A binder for the quinol monooxygenase YgiN from Pseudonocardiaceae has a mixed surface to cover. At this site, aromatic and aliphatic side chains lie among charged ones on helices, beside a proline-containing loop and a strand. The binder must cover the greasy parts without leaving polar groups cut off from both water and partners.

Target sequence: MILTITELLVVPGAEAEFLIAVDKALPELLGAAGCHSARLVRCTSAPERFVLLSEWATLESHTEDFYRSEAFLRWRDAVSEHLCEPPRVEHAEDLTGLITR

The starting design, an 87-residue minibinder: MRRPRTRAERHERHRRLLRVAARLERRAREELSGEALAEFRLSQAVLFDPGQAPRARRAYEEWWPERADPEDARLYIEQIDEEARRR

Here is the predicted structure of the unmutated complex.
């Protein structure tokens, strides 16, 4: 299980438009084979800064299969429309299921 | 070491990169198909996931120099090189 952490810096003042664009495009991401979930959060101290957390079965389902698809291009263009700069992306192994007290 | 870009400069650069990507995708759809088109799209993922810079560099070396406008090529390569340095 891979958790992808995507930091998104939105043009100040365009946050509502950004959220509408993401909501409309979300099926492109969630419909991707191997994508299990997505959660968008906003930084409480910096309202223009968002983080998208997405869960993937494998790294390859994201960086090989999804990135080759037309769905990815539609997703990228929708998300990027209101960004100041390219996202920052990290793909991480999700260890939550292995953590015990 | 030169001065870091301002937020406005980064925003304008980002918009230009997206326009370059649109031009390249249009040409790729005209010239490529199947797996070749899919591999080209993979290389363009650098504009969303900068960790894909090595793939973008390979695509440039194998396909792009002969097909891209020189201005577009310069901007794209600058982005790839900057992302490689940031890691």

All structures and outcomes here are computed rather than measured, with each design judged at its predicted interface. Mutations are always in the binder, and the partners named for them belong to the target.

Problem 1. Binder D49, in a loop, hydrogen bonds to target Y67 and H91 and touches V89. What does D49L do?

Solution. It ranks worse than the start, which remains the running best. Leucine still touches Y67 and V89 but cannot make either hydrogen bond, which probably explains the loss.

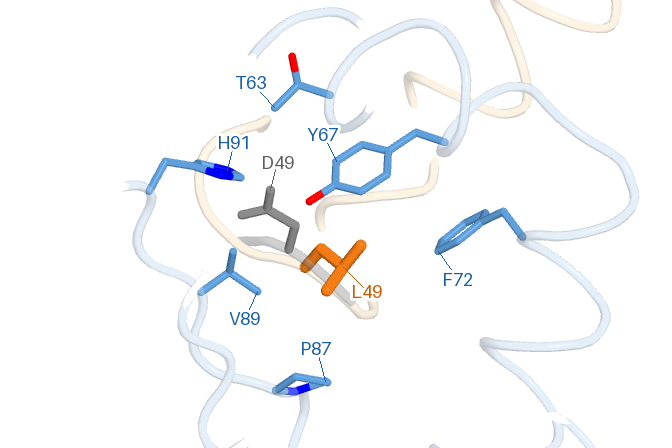
D49L near target Y67, V89 and H91, with the old side chain gray, the new one orange and target residues blue. Here and below, any dashes link polar atoms that lie close in one sampled model; only those that persist from model to model count as bonds in the text.

Problem 2. In helix 1, L18 rests against target S80 and A21 grazes R76. How does L18K+A21K fare?

Solution. The ranking hardly moves, so the start stays. K18 only brushes target S80 and E81, and K21 finds no lasting partner. Neither new charge forms a salt bridge.

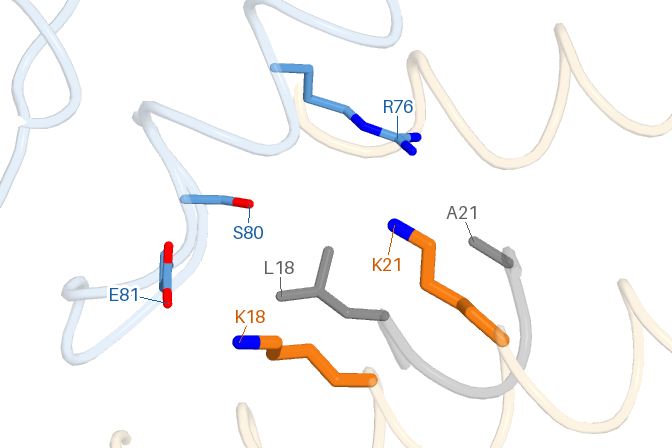
L18K+A21K with target R76, S80 and E81.

Problem 3. H14 in helix 1 lies along the target loop from L83 to P86, while L42 in helix 2 touches E64, Y67 and R68. What follows from H14W+L42V?

Solution. The pair ranks better and becomes the running best. W14 extends to target S80 and P87 and hydrogen bonds to the S80 backbone. V42 keeps Y67 and R68, and binder R29 gains a salt bridge to target E70. Either mutation could be responsible.

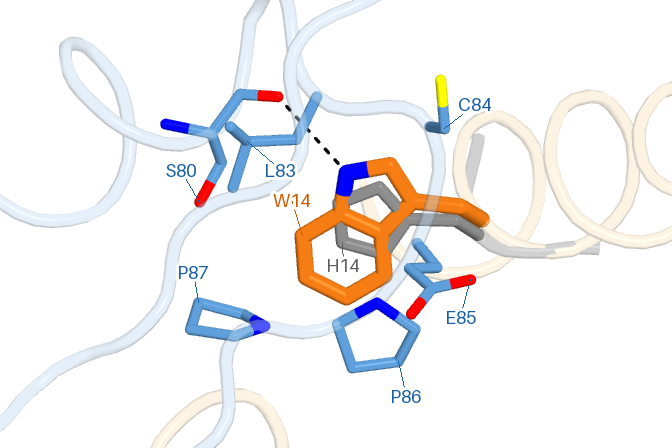
H14W beside target S80 and L83 through P87.

Problem 4. W14 now spans target S80 and L83 through P87. What happens with W14V?

Solution. It ranks about the same, and W14 stays. Valine touches only S80 and E85 and loses the hydrogen bond, while binder H11 trades its backbone bond with target C84 for a bond to the E81 backbone. The large ring appears dispensable despite its many contacts.

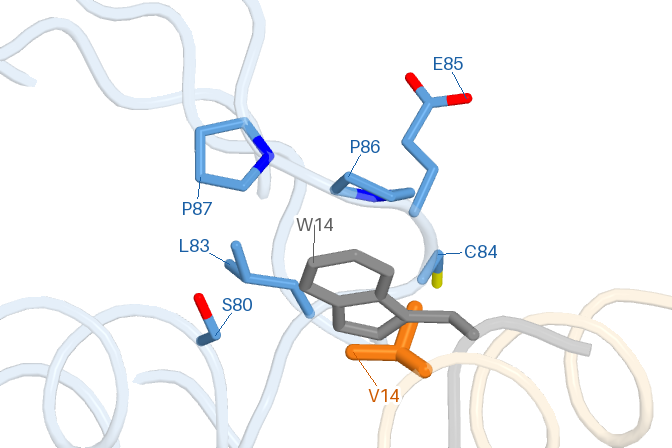
W14V with target S80, E85 and neighboring loop residues.

Problem 5. A45 in helix 2 sits against target Y67 and F72. How does A45I compare?

Solution. This step ranks worse. Isoleucine touches only Y67, and binder V42 and Q52 both lose that tyrosine. The branched side chain probably crowds a spot where a methyl group allows close approach.

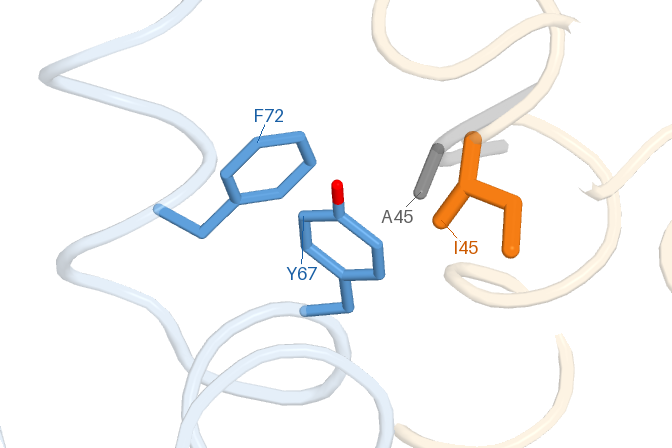
A45I beside target Y67 and F72.

Problem 6. D49 still hydrogen bonds to target Y67 and H91. What is the effect of D49N?

Solution. The design ranks worse. Asparagine keeps both hydrogen bonds but loses the packing against Y67, and binder W14 loses its bond to target S80. The charged carboxylate may be a better acceptor here than a neutral amide.

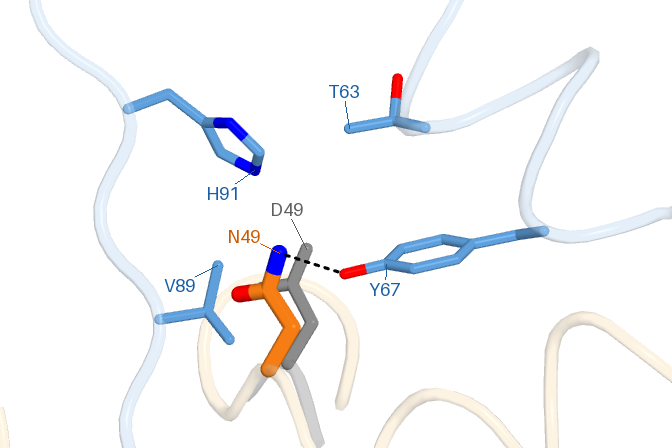
D49N with target Y67, V89 and H91.

Problem 7. H11 in helix 1 touches target V11 and C84, V42 touches Y67 and R68, and A45 meets Y67 and F72. Where does H11Y+V42R+A45L land?

Solution. It ranks worse than the running best. Y11 loses C84, including a backbone hydrogen bond. R42 exchanges its packing for a salt bridge to E64 and a bond to the T63 backbone, while L45 keeps both rings. The new polar contacts apparently do not repay the losses.

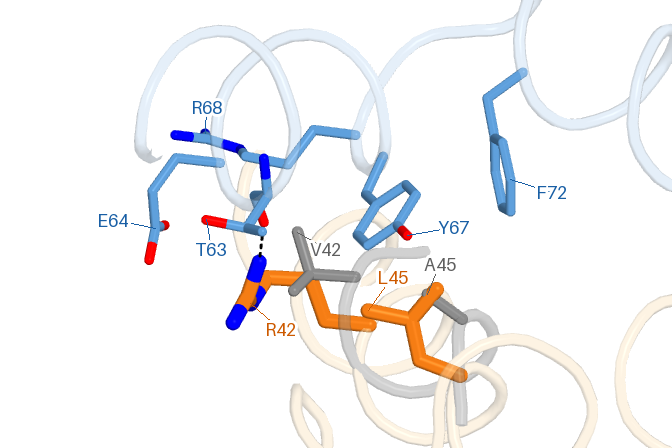
V42R+A45L among target T63, E64, Y67, R68 and F72.

Problem 8. F48 in helix 2 nestles against target R76, V79 and P87. What comes of F48K?

Solution. The result ranks far worse. Lysine reaches R76 and P87, with hydrogen bonds to the R76 and V89 backbones, but loses V79. Replacing a ring with a charge in these largely nonpolar surroundings is probably costly.

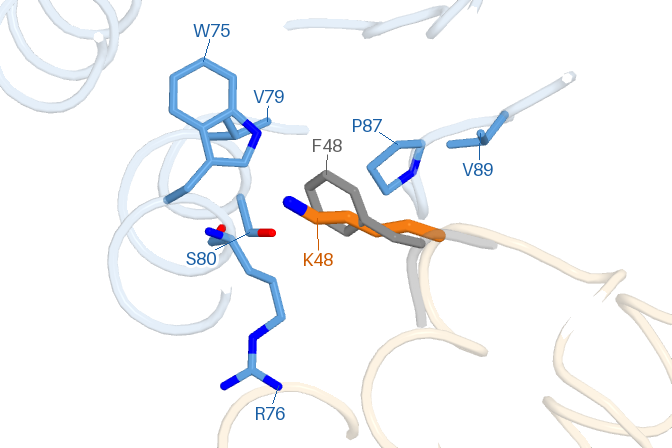
F48K with target R76, V79, P87 and V89.

Problem 9. W14 covers target S80 and the nearby loop, and A45 meets Y67 and F72. How does W14S+A45F rank?

Solution. Far worse. Serine only skims the loop. F45 adds target L73 and R76, but binder R41 loses its packing against E70 and L73. Since valine is tolerated at 14, crowding at 45 is a plausible cause, though this step does not isolate it.

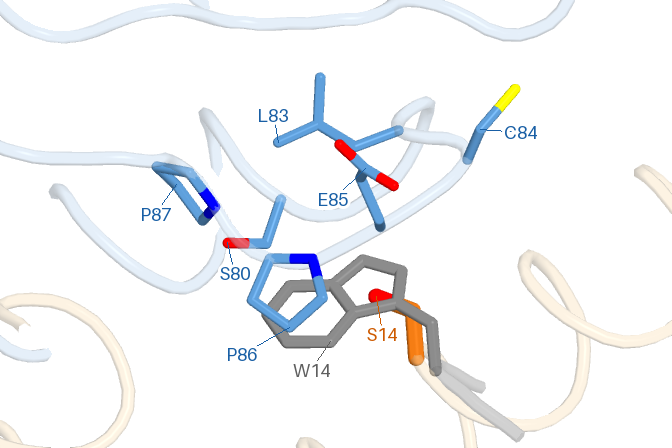
W14S beside target S80 and L83 through P87.

Problem 10. Binder E83 in helix 4 grazes target P86, part of the loop that W14 covers. What does W14F+E83Y do?

Solution. The ranking is essentially unchanged, and neither mutation is kept. F14 retains much of the loop contact without the S80 hydrogen bond, and Y83 leans on P86. Gains and losses may cancel, or both may be small.

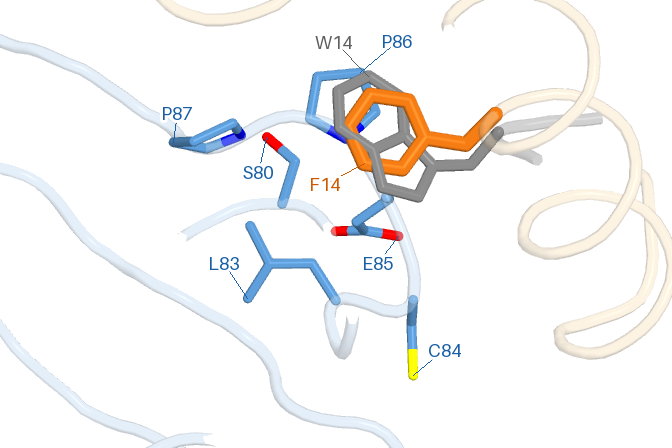
W14F with target S80, L83, E85 and P86.

Problem 11. R10 in helix 1 forms a salt bridge with target E85, E35 in helix 2 forms one with R68, and V42 touches Y67 and R68. What about R10Y+E35Q+V42M?

Solution. This design ranks far worse. Y10 merely rests against E85, and Q35 has no steady partner. M42 keeps both neighbors and adds a backbone bond with Y67, so the lost salt bridges are the likelier cause.

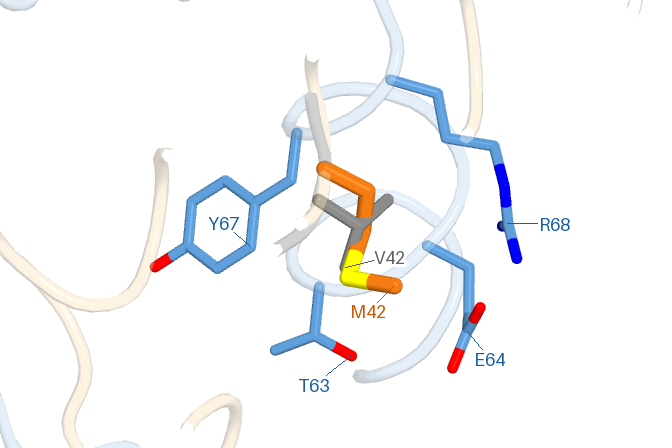
V42M near target T63, E64, Y67 and R68.

Problem 12. Q44 in helix 2 brushes target R76, and F48 contacts R76, V79 and P87. How does Q44Y+F48I fare?

Solution. The pair ranks worse. Y44 finds target L73, while I48 touches F72 and P87 but gives up R76 and V79. Hydrophobicity alone may not replace the reach of a flat ring, although Y44 could share the blame.

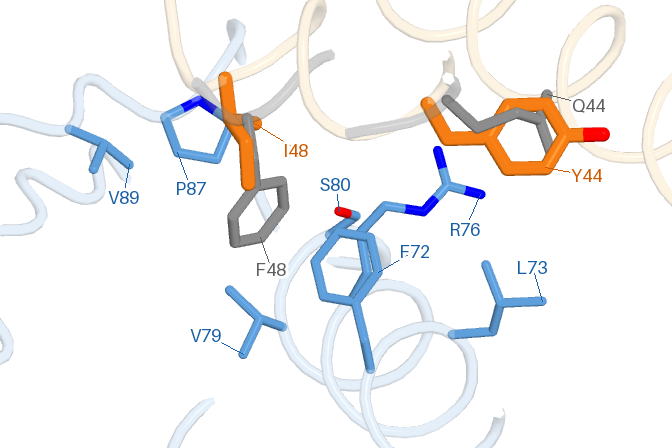
Q44Y+F48I with target F72, L73, R76, V79 and P87.

Problem 13. H11 touches target V11 and C84, and Q44 lies at the edge of R76. What follows from H11D+Q44D?

Solution. A worse ranking results. D11 keeps C84 and its backbone bond but loses V11, and D44 forms a salt bridge with R76. Stripping water from the new carboxylates may cost more than that bridge returns.

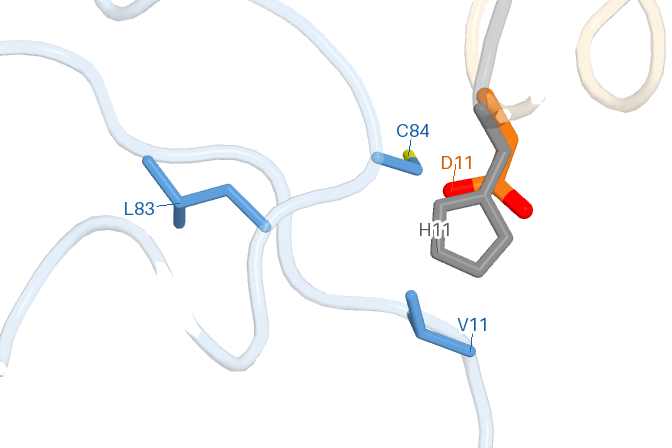
H11D beside target V11, L83 and C84.

Problem 14. Q44 grazes target R76, A45 meets Y67 and F72, and R55 in helix 3 pairs with E64 near R68. Where does Q44W+A45I+R55K land?

Solution. It ranks worse. W44 scarcely reaches R76, I45 touches both rings, and K55 keeps E64 while bonding to the T63 backbone. Binder V42 loses target Y67, as with A45I alone, again suggesting crowding.

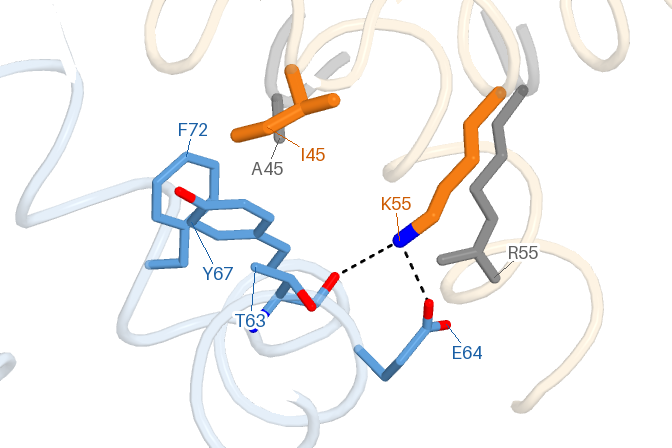
A45I+R55K with target T63, E64, Y67 and F72.

Problem 15. A22 in helix 1 has no lasting contact with the target. What does A22R do?

Solution. The design ranks better and becomes the running best. Arginine forms salt bridges with target D77 and E81, and binder E25 pairs with target R76. The long cationic side chain probably helps by reaching acids that alanine cannot, without sacrificing an existing contact.

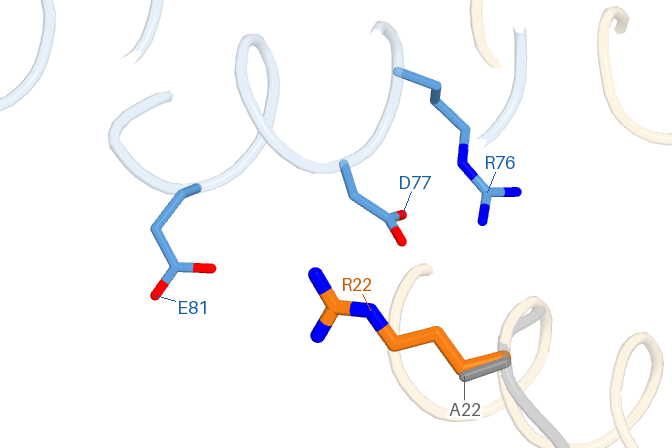
A22R with target R76, D77 and E81.

Problem 16. Q44 now lightly touches target F72, L73 and R76. How does Q44D fare alone?

Solution. It ranks far worse, although D44 forms a salt bridge with R76. The contacts do not explain this. One possibility is that a short carboxylate is poorly solvated beside the nonpolar F72 and L73.

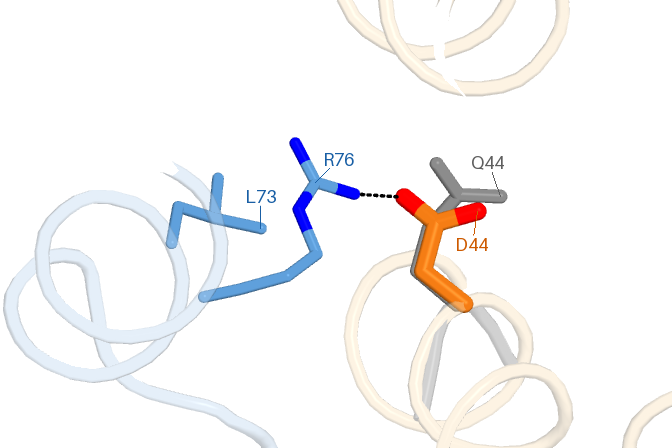
Q44D beside target L73 and R76.

Problem 17. H11 touches target V11 and C84, W14 covers S80 and the loop, and binder E83 grazes P86. What comes of H11L+W14H+E83Q?

Solution. Together they rank better, and all three join the running best. L11 keeps only the backbone bond with C84, H14 bonds to the S80 backbone and covers most of the loop, and Q83 has no steady partner. Binder L18 gains target R76, but the contacts offer no clear explanation or single cause.

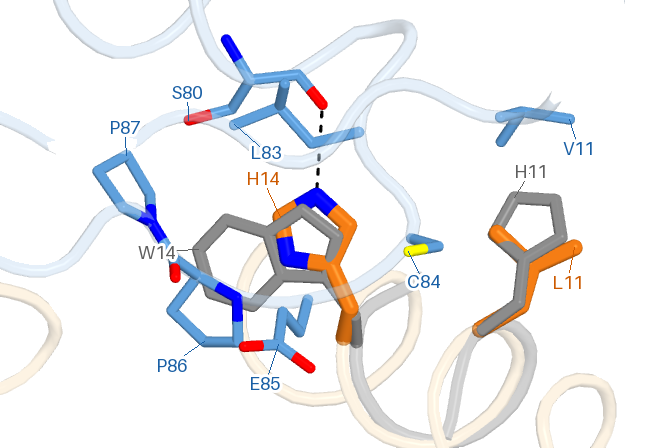
H11L+W14H with target V11, S80 and L83 through P87.

Problem 18. H14 bonds to the target S80 backbone, P50 in helix 3 brushes V89, and R55 pairs with E64. How does H14Y+P50V+R55K compare?

Solution. The combination ranks far worse. Y14 bonds to S80 but no longer to its backbone, and loses C84. V50 has no stable contact, K55 keeps E64, and binder F48 loses a backbone bond with target V89. Removing proline may loosen that segment, though tyrosine may also fit poorly.

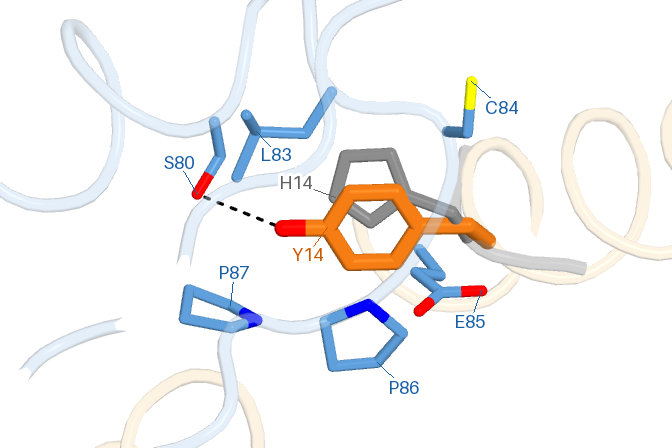
H14Y beside target S80 and L83 through P87.

Problem 19. A45 rests against target Y67 in the running best. What is the effect of A45D?

Solution. It ranks far worse. Aspartate touches Y67 and F72, probably burying a charge against aromatic rings with nothing to neutralize it.

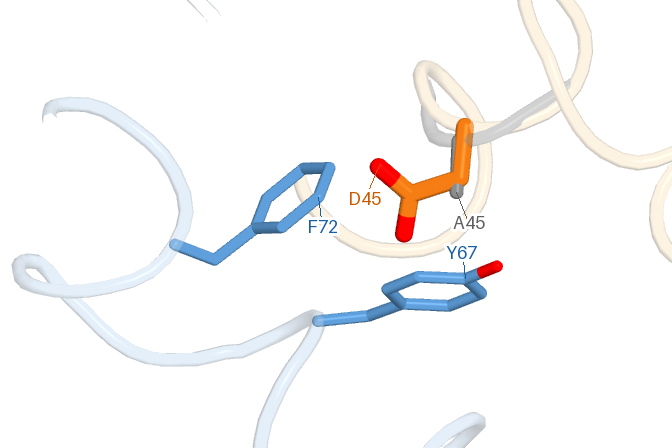
A45D with target Y67 and F72.

The overall best is the design from step 17, which ranks far better than the start and has a confidently predicted interface. It carries H11L+A22R+L42V+E83Q, with histidine restored at 14.

Final sequence: MRRPRTRAERLERHRRLLRVARRLERRAREELSGEALAEFRVSQAVLFDPGQAPRARRAYEEWWPERADPEDARLYIEQIDEQARRR

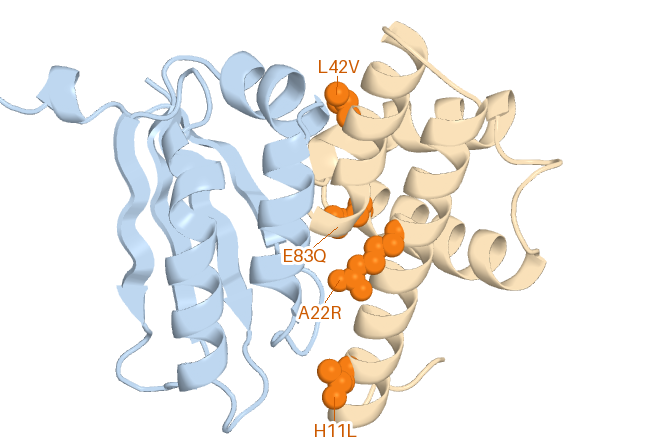
The final complex, with the target pale blue, the binder pale orange and side chains that differ from the start as orange spheres.

The predictions favor a closely fitted center in and just after binder helix 2. A small alanine at 45 and a compact valine at 42 sit against target Y67, phenylalanine at 48 lies among F72, R76 and P87, and aspartate at 49 hydrogen bonds to Y67 and H91. In helix 1, position 11 bonds to target C84 through its backbone, and histidine at 14 follows the loop, although tryptophan and valine also serve there.

Around this center, the models favor complementary charges: binder R10 with target E85, R22 with D77, and E35 with R68. Of these, only R22 is tested alone. They disfavor bulk or charge at 45, aspartate at 44, lysine at 48 and neutral replacements at 49, even when the mutation adds a salt bridge or keeps its hydrogen bonds.